# Designing a nanobody against an addiction module antidote protein

The target was the addiction module antidote protein of Alloscardovia omnicolens.

Target sequence: MTNEKVKLIDWNPVDYLDDEETIASYLNEAAQRENPQILLSALGDVARAYGMGKVAKSAHVNRESLYKSLSENGHPSYETVKNVLKALGFTIHIKQIETK

Starting nanobody, numbered sequentially along the chain: QVQLVESGGGLVQPGGSLRLSCAASGFTNDNYVLYWVRQAPGKGPEWLSHMNLANGKTKYTDSVKGRFTISRDNAKNTLYLQMNSLKPDDTAVYYCVAIEMLPSNKPYWGQGTQVTVSS

In silico complex, binder last:
Amino acid sequence: MTNEKVKLIDWNPVDYLDDEETIASYLNEAAQRENPQILLSALGDVARAYGMGKVAKSAHVNRESLYKSLSENGHPSYETVKNVLKALGFTIHIKQIETK
Amino acid sequence: QVQLVESGGGLVQPGGSLRLSCAASGFTNDNYVLYWVRQAPGKGPEWLSHMNLANGKTKYTDSVKGRFTISRDNAKNTLYLQMNSLKPDDTAVYYCVAIEMLPSNKPYWGQGTQVTVSS
Repeated sequence: MTNEKVKLIDWNPVDYLDDEETIASYLNEAAQRENPQILLSALGDVARAYGMGKVAKSAHVNRESLYKSLSENGHPSYETVKNVLKALGFTIHIKQIETK
Repeated sequence: QVQLVESGGGLVQPGGSLRLSCAASGFTNDNYVLYWVRQAPGKGPEWLSHMNLANGKTKYTDSVKGRFTISRDNAKNTLYLQMNSLKPDDTAVYYCVAIEMLPSNKPYWGQGTQVTVSS
């Protein structure tokens, strides 16, 4: 039994993703995790904070397709991910993994 | 494991000031938001203020804005809540809470410290 009091207060990341530095940190940390679905979920959270319809329009994708793509079982193309990031005001930088 | 221990609560007169401390340990990175949350008798939890550890930015709920100040001593991993102009309505158990900024994460809660504002 886990009676963690799972929700003494509902945690909703959308309530806290309201400035560019916080959003960047959230996305960058998610992108570093081994499970690639974590970044998709984080993008979904950020897109909801901005307004999914606005993000879908700016990224040139159907809103309903975007909801599915940014879910735990989503399989968006790289182009979709790149367009969503651009719509949110972000880009991708490649950083060498620390080997030691 | 993230561990949070609050201290500094007590009895204070209306209009008084009090500083709460939260000794926080077990962080492996800066991707956390630290919160002060209070729960008054017979009421649900109220989120008061938070600080993003990665960038130091803070936010406050309207009911405490201007009276309460969240701050952090990075060298000691200690979060503070400076409470000024205290009112009887501020009487509550105050909790320090940490949430890693990742999808589906769970909060870590301290045990709480009692603040009583009374004549």

All structures and binding outcomes described here were computed, and none was measured experimentally.

## 1. Lys57→Phe/Glu100→Asp

The Lys57→Phe/Glu100→Asp change seemed to hurt predicted binding, and the variant could not be placed reliably on the target. In the parent, Lys57 (CDR2) and Glu100 (CDR3) formed salt bridges with target Asp19 and Arg33, respectively. Phenylalanine has no charge and aspartate has a shorter reach, so either pairing may have suffered.

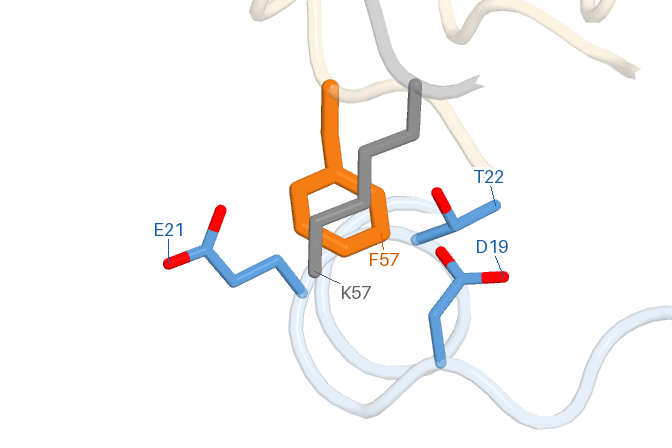
Lys57→Phe near target Asp19, Glu21 and Thr22, with the old side chain gray, the new one orange and target residues blue. Throughout, dashed lines are the polar contacts of just the one model drawn; only those that persist from model to model count as bonds in the text.

## 2. Leu102→His/Pro103→Val

With Leu102→His/Pro103→Val in CDR3, the binder's predicted hold loosened, and its position became uncertain. Leu102 had rested against target Glu29, Ala30 and Arg33, and Pro103 against target Tyr26, Ile38, Ser41 and Ala42. Histidine added polarity to this largely nonpolar contact, while valine removed the ring that restrained the backbone.

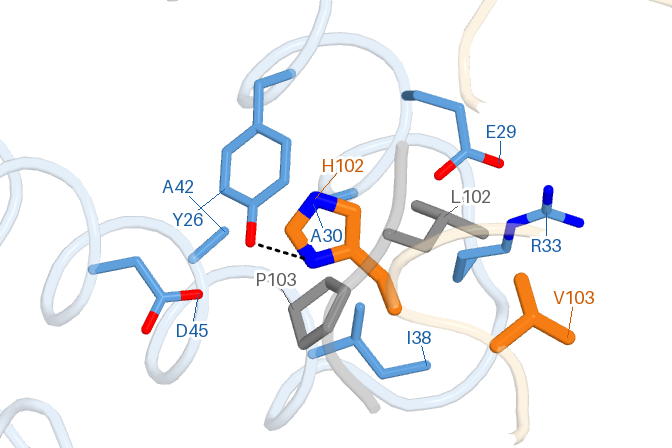
Leu102→His/Pro103→Val beside target Tyr26, Glu29, Ala30, Arg33 and Ile38.

## 3. Asn29→Phe/Asn105→Gly

Predicted engagement of the target by the Asn29→Phe/Asn105→Gly variant waned, leaving no dependable model of the complex. Asn29 (CDR1) had only grazed target Glu29 and Arg33, and Asn105 (CDR3) target Trp11. Those light contacts explained little, although phenylalanine was perhaps a poor neighbor for charged residues.

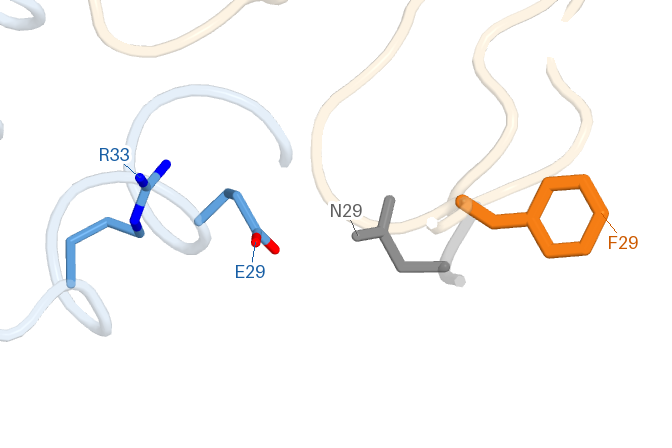
Asn29→Phe near target Glu29 and Arg33.

## 4. Tyr35→His/Leu102→Trp

The Tyr35→His/Leu102→Trp change appeared to weaken computed binding, and no clear binding mode emerged. Tyr35 (CDR1) had lightly touched target Trp11 and Tyr16. Histidine shortened that side chain, while tryptophan may have been too bulky for leucine's place beside target Ala30.

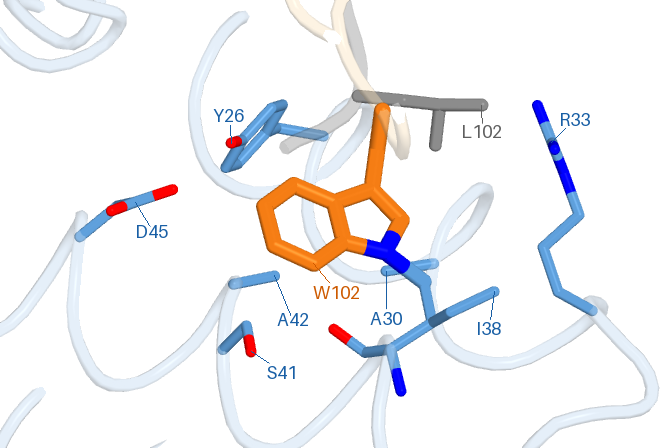
Leu102→Trp among target Tyr26, Ala30, Arg33 and Ile38.

## 5. Tyr35→Met/Pro103→Ser

With Tyr35→Met/Pro103→Ser, the modelled grip slackened, and the binder's orientation was unresolved. Methionine removed an aromatic ring near target Tyr16. Serine, polar and flexible, probably made a poor substitute for proline against target Tyr26 and Ile38.

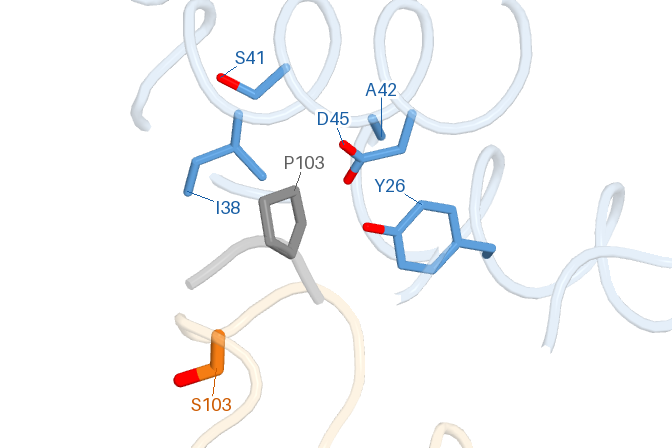
Pro103→Ser, overlaid on the parent's pose, near target Tyr26, Ile38, Ser41 and Ala42.

## 6. Met101→Ser/Leu102→Thr

Engagement by the Met101→Ser/Leu102→Thr variant was predicted to fall, and its placement was doubtful. Met101 (CDR3) had lain against target Trp11 and Tyr26. Smaller, hydroxyl-bearing side chains here and at neighboring position 102 presumably buried less nonpolar surface.

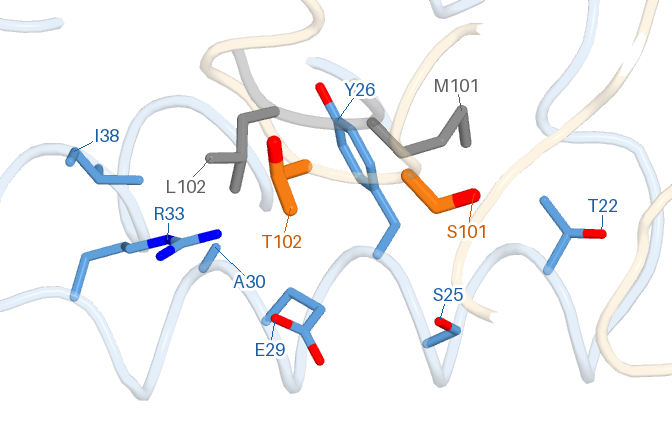
Met101→Ser/Leu102→Thr facing target Thr22, Tyr26, Glu29 and Ala30.

## 7. Tyr35→Leu/Leu102→Phe

The Tyr35→Leu/Leu102→Phe change seemed to harm predicted binding, again without a trustworthy structure. Leucine lacked tyrosine's ring and hydroxyl, and phenylalanine brought a broad, flat group to the contact with target Glu29 and Ala30. Hydrophobicity alone was apparently not enough.

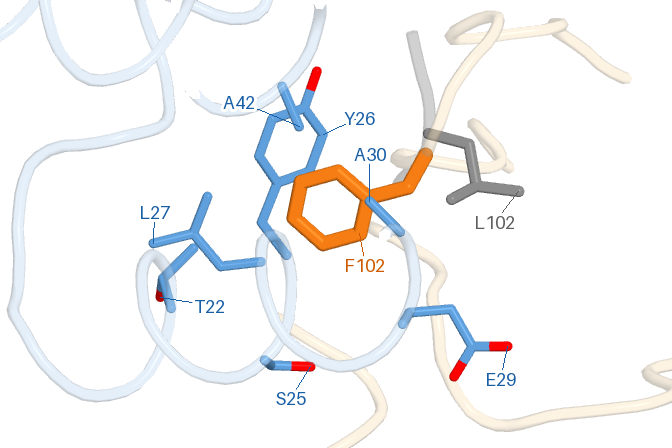
Leu102→Phe, superimposed on the parent's pose, near target Tyr26, Glu29 and Ala30.

## 8. Glu100→Ser/Leu102→Ile

With Glu100→Ser/Leu102→Ile, the computed hold weakened, and the binder found no convincing position. Serine removed a like charge near target Glu29, but also the salt bridge to target Arg33. Isoleucine branches closer to the backbone than leucine and may have fitted less well.

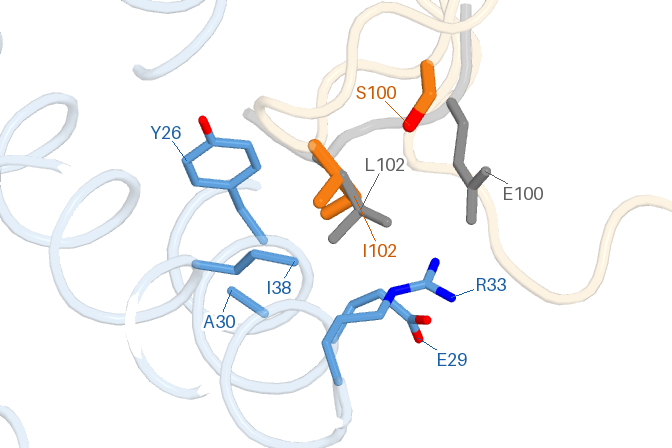
Glu100→Ser/Leu102→Ile near target Glu29, Ala30 and Arg33.

## 9. Asn31→Asp/Pro103→Phe

Modelled engagement by the Asn31→Asp/Pro103→Phe variant declined, and its geometry could not be trusted. Asn31 (CDR1) had hydrogen-bonded to target Ser25 and lain against target Glu29, which could repel an aspartate. Phenylalanine may also have overfilled proline's site.

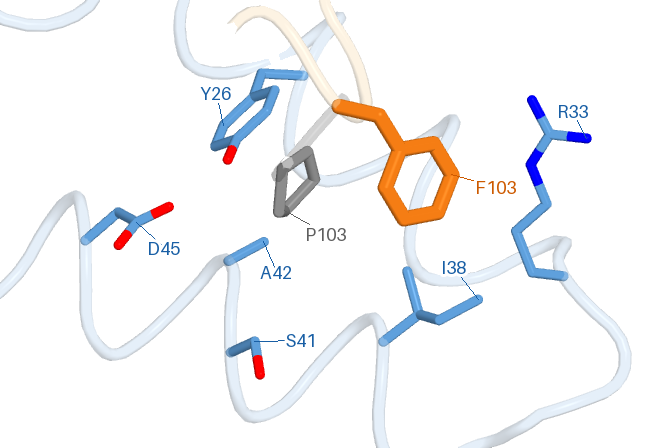
Pro103→Phe among target Tyr26, Ile38, Ser41 and Ala42.

## 10. Ala54→Ile/Met101→Phe

The Ala54→Ile/Met101→Phe change seemed to help predicted binding, and this design replaced the starting nanobody as the parent. Ala54 (CDR2) had made no consistent contact, whereas isoleucine reached Glu21, Thr22 and Ser25 on a target helix.

Met101 had touched target Trp11 and Tyr26. Phenylalanine kept the latter and spread across target Pro13, Tyr16, Leu17 and Thr22, a largely hydrophobic surface suited to an aromatic ring. Binder Tyr35 also gained a hydrogen bond to target Tyr16. Both mutations plausibly filled unused space, but their contributions were not separated.

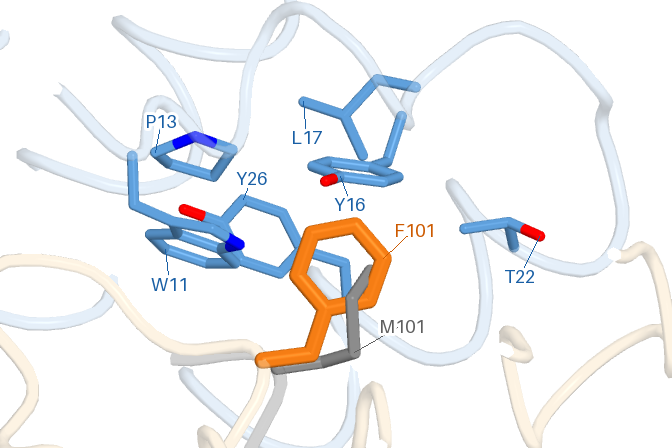
Met101→Phe among target Trp11, Pro13, Tyr16, Leu17, Thr22 and Tyr26.

## 11. Asn105→Gly/Pro107→Ala

With Asn105→Gly/Pro107→Ala in CDR3, the predicted hold tightened, and both mutations were carried forward. Asn105 had by now packed against target Trp11, but glycine only brushed it and target Lys7. Ala107 grazed target Val6, as proline had, and also target Glu4.

Elsewhere, binder Asn29 settled against target Glu29, while binder Asn31 bonded to the backbone of target Tyr26. Binder Leu102 replaced Pro103 against that tyrosine. Binder Phe101 left target Leu17, and binder Glu100 lost its salt bridge. Added flexibility may have let CDR3 reseat, although the contacts offered no simple explanation.

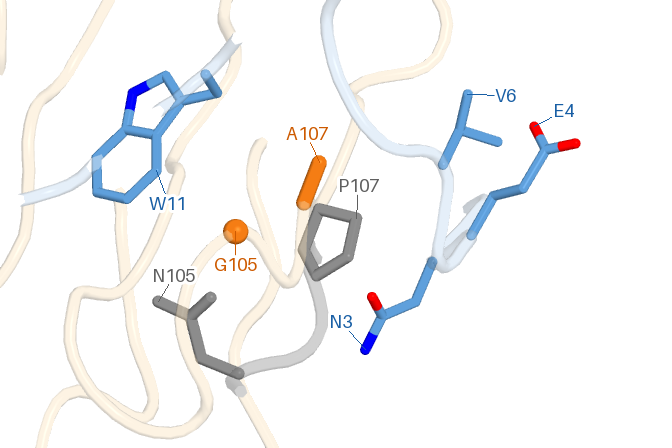
Asn105→Gly/Pro107→Ala near target Asn3, Glu4, Val6 and Trp11.

## 12. Val33→Ile/Leu34→Met

Predicted engagement by the Val33→Ile/Leu34→Met variant intensified, making it the new parent. In CDR1, Val33 had contacted target Tyr16, and the larger isoleucine reached target Trp11 as well. Position 34 made no lasting contact with either side chain.

The backbones of binder Leu102 and Pro103 gained hydrogen bonds to target Trp11, and binder Phe101 returned to target Leu17. In exchange, binder Tyr35 lost a hydrogen bond to that tryptophan, and the packing of Asn29 and the bond from Asn31 gained in design 11 disappeared. Closer enclosure of the tryptophan may have outweighed these losses.

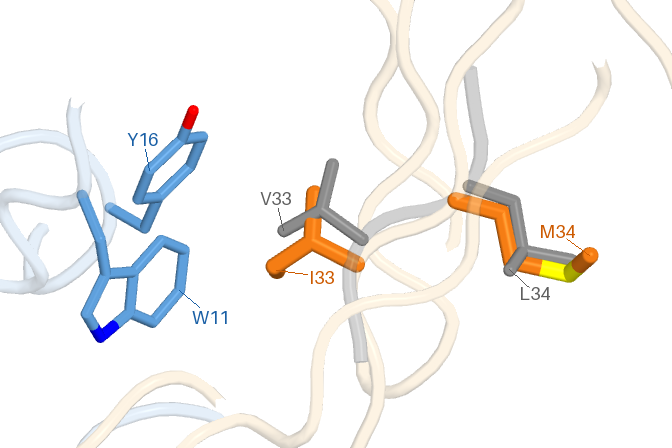
Val33→Ile/Leu34→Met, with target Trp11 and Tyr16.

## 13. Asn29→Thr/Asp30→Asn

The Asn29→Thr/Asp30→Asn change in CDR1 seemed to hurt computed binding. The parent's Asn29 hydrogen-bonded to target Glu29, which the shorter threonine scarcely reached. Position 30 had no regular partner before or after.

The CDR3 backbone bonds to target Trp11 vanished, as did binder Phe101's contact with target Leu17. New interactions apparently failed to compensate: binder Tyr35 bonded to target Trp11, while binder Leu102 met target Tyr26 and bonded through its backbone to target Arg33.

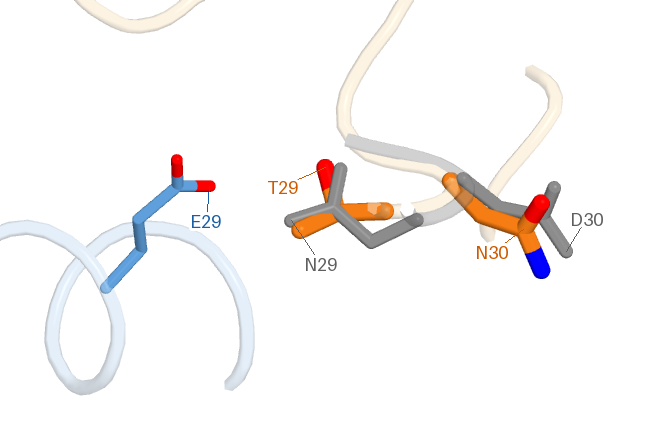
Asn29→Thr/Asp30→Asn, with target Glu29.

## 14. Asn29→Thr/Lys106→Arg

With Asn29→Thr/Lys106→Arg, the predicted hold loosened sharply. Threonine again gave up the bond to target Glu29, and neither lysine nor arginine at CDR3 position 106 kept contact with the target. Target Trp11 lost both its packing with binder Ile33 and its bonds to the CDR3 backbone. Arginine may have disturbed the loop indirectly, but the contacts did not explain so large a decline.

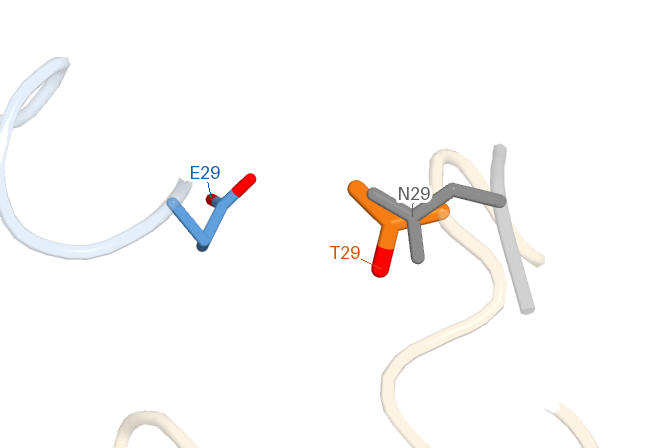
Asn29→Thr beside target Glu29.

## 15. Asn29→Thr/Ser104→Gly

Modelled engagement by the Asn29→Thr/Ser104→Gly variant persisted essentially unchanged, and the parent was retained. Glycine removed the light contact of Ser104 (CDR3) with target Trp11. The bond to target Glu29 and the CDR3 backbone bonds were again lost, but binder Asn31 packed against target Ser25 and bonded to its backbone, and binder Leu102 met target Arg33.

The lost bonds therefore seemed replaceable, and Asn29→Thr alone was unlikely to explain the declines in designs 13 and 14.

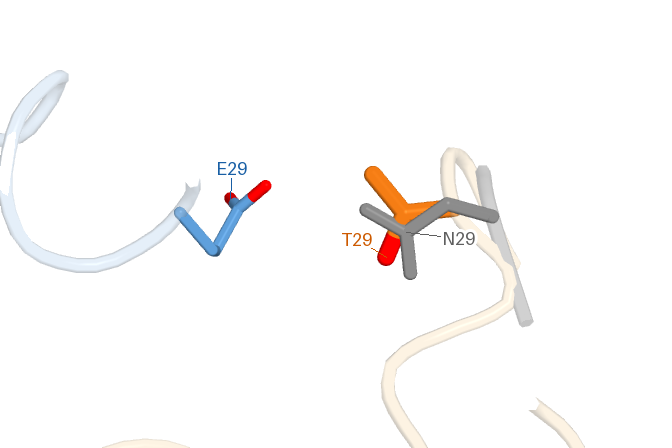
Asn29→Thr next to target Glu29.

## 16. Ile99→Arg/Gly105→Lys

The Ile99→Arg/Gly105→Lys change seemed to hurt predicted binding severely. Ile99 (CDR3) had packed against Ile9 and Trp11 in a target loop, and arginine kept only the tryptophan. Lys105, like glycine, merely brushed that residue. Binder Glu100 recovered its salt bridge to target Arg33, but the CDR3 backbone bonds were lost. Added charge near a hydrophobic surface, or the loss of glycine's flexibility, may have been responsible.

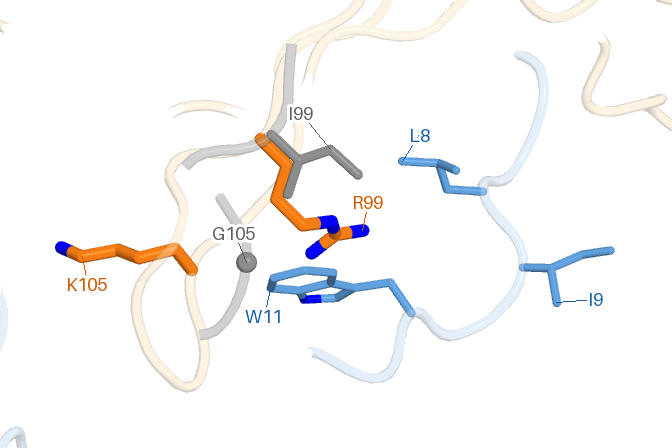
Ile99→Arg/Gly105→Lys near target Leu8, Ile9 and Trp11.

## 17. Ile33→Val/Ile99→Arg

With Ile33→Val/Ile99→Arg, the computed hold was about the same, and the parent stayed. Valine preserved isoleucine's contacts with target Trp11 and Tyr16. Arg99 still lay against the tryptophan, and this time traded packing on target Ile9 for a hydrogen bond to its backbone. Framework Trp109 of the binder also reached target Val6.

Arginine could thus be accommodated, which cast suspicion on Lys105, or on the combination, in design 16.

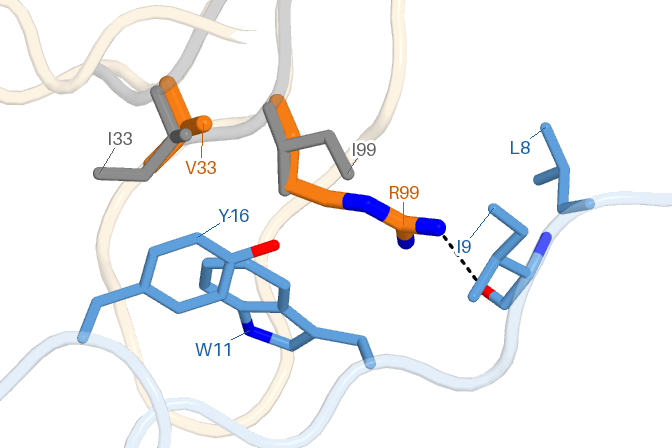
Ile33→Val/Ile99→Arg near target Leu8, Ile9, Trp11 and Tyr16.

## What the predictions favored

Design 12 was the best overall, carrying Val33→Ile/Leu34→Met/Ala54→Ile/Met101→Phe/Asn105→Gly/Pro107→Ala. Its predicted binding far exceeded that of the starting nanobody, although its interface was modelled with only moderate confidence.

Final sequence: QVQLVESGGGLVQPGGSLRLSCAASGFTNDNYIMYWVRQAPGKGPEWLSHMNLINGKTKYTDSVKGRFTISRDNAKNTLYLQMNSLKPDDTAVYYCVAIEFLPSGKAYWGQGTQVTVSS

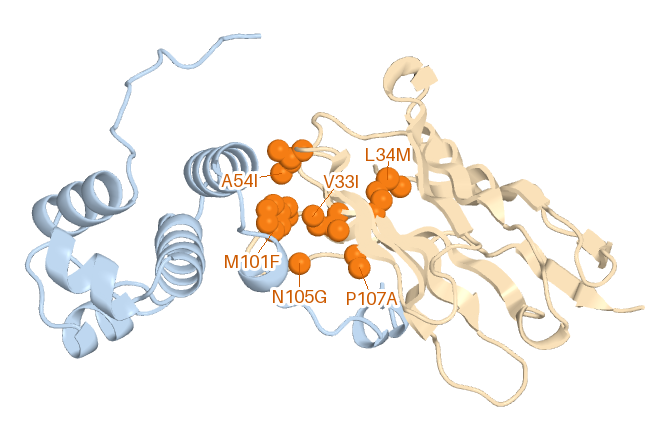
The final complex, with the target pale blue, the binder pale orange and side chains that differ from the start as orange spheres.

The predictions favored hydrophobic coverage of target Trp11, Tyr16 and Tyr26. On the binder, this meant an aromatic ring at 101, aliphatic side chains at 33 and 54, and isoleucine at 99, where arginine was sometimes tolerated. Leu102 and Pro103 supplied compact nonpolar packing and backbone bonds to target Trp11, while framework Pro45, Trp47 and Trp109 covered target Leu8 and Ile9.

Neutral polar groups suited the remaining contacts. Binder Asn29 bonded to target Glu29, Asn31 to target Ser25, Tyr35 to target Tyr16, Asn52 to target Thr22, and Asn55 to target Asp19 and Thr22. The salt bridge to target Arg33 appeared dispensable, and small residues at binder positions 105 and 107 were favored together.

The predictions argued against replacing binder Tyr35, Leu102 or Pro103, and against serine at 101, lysine at 105 or arginine at 106. Because every design changed two residues, these cautions applied most firmly to the combinations tried.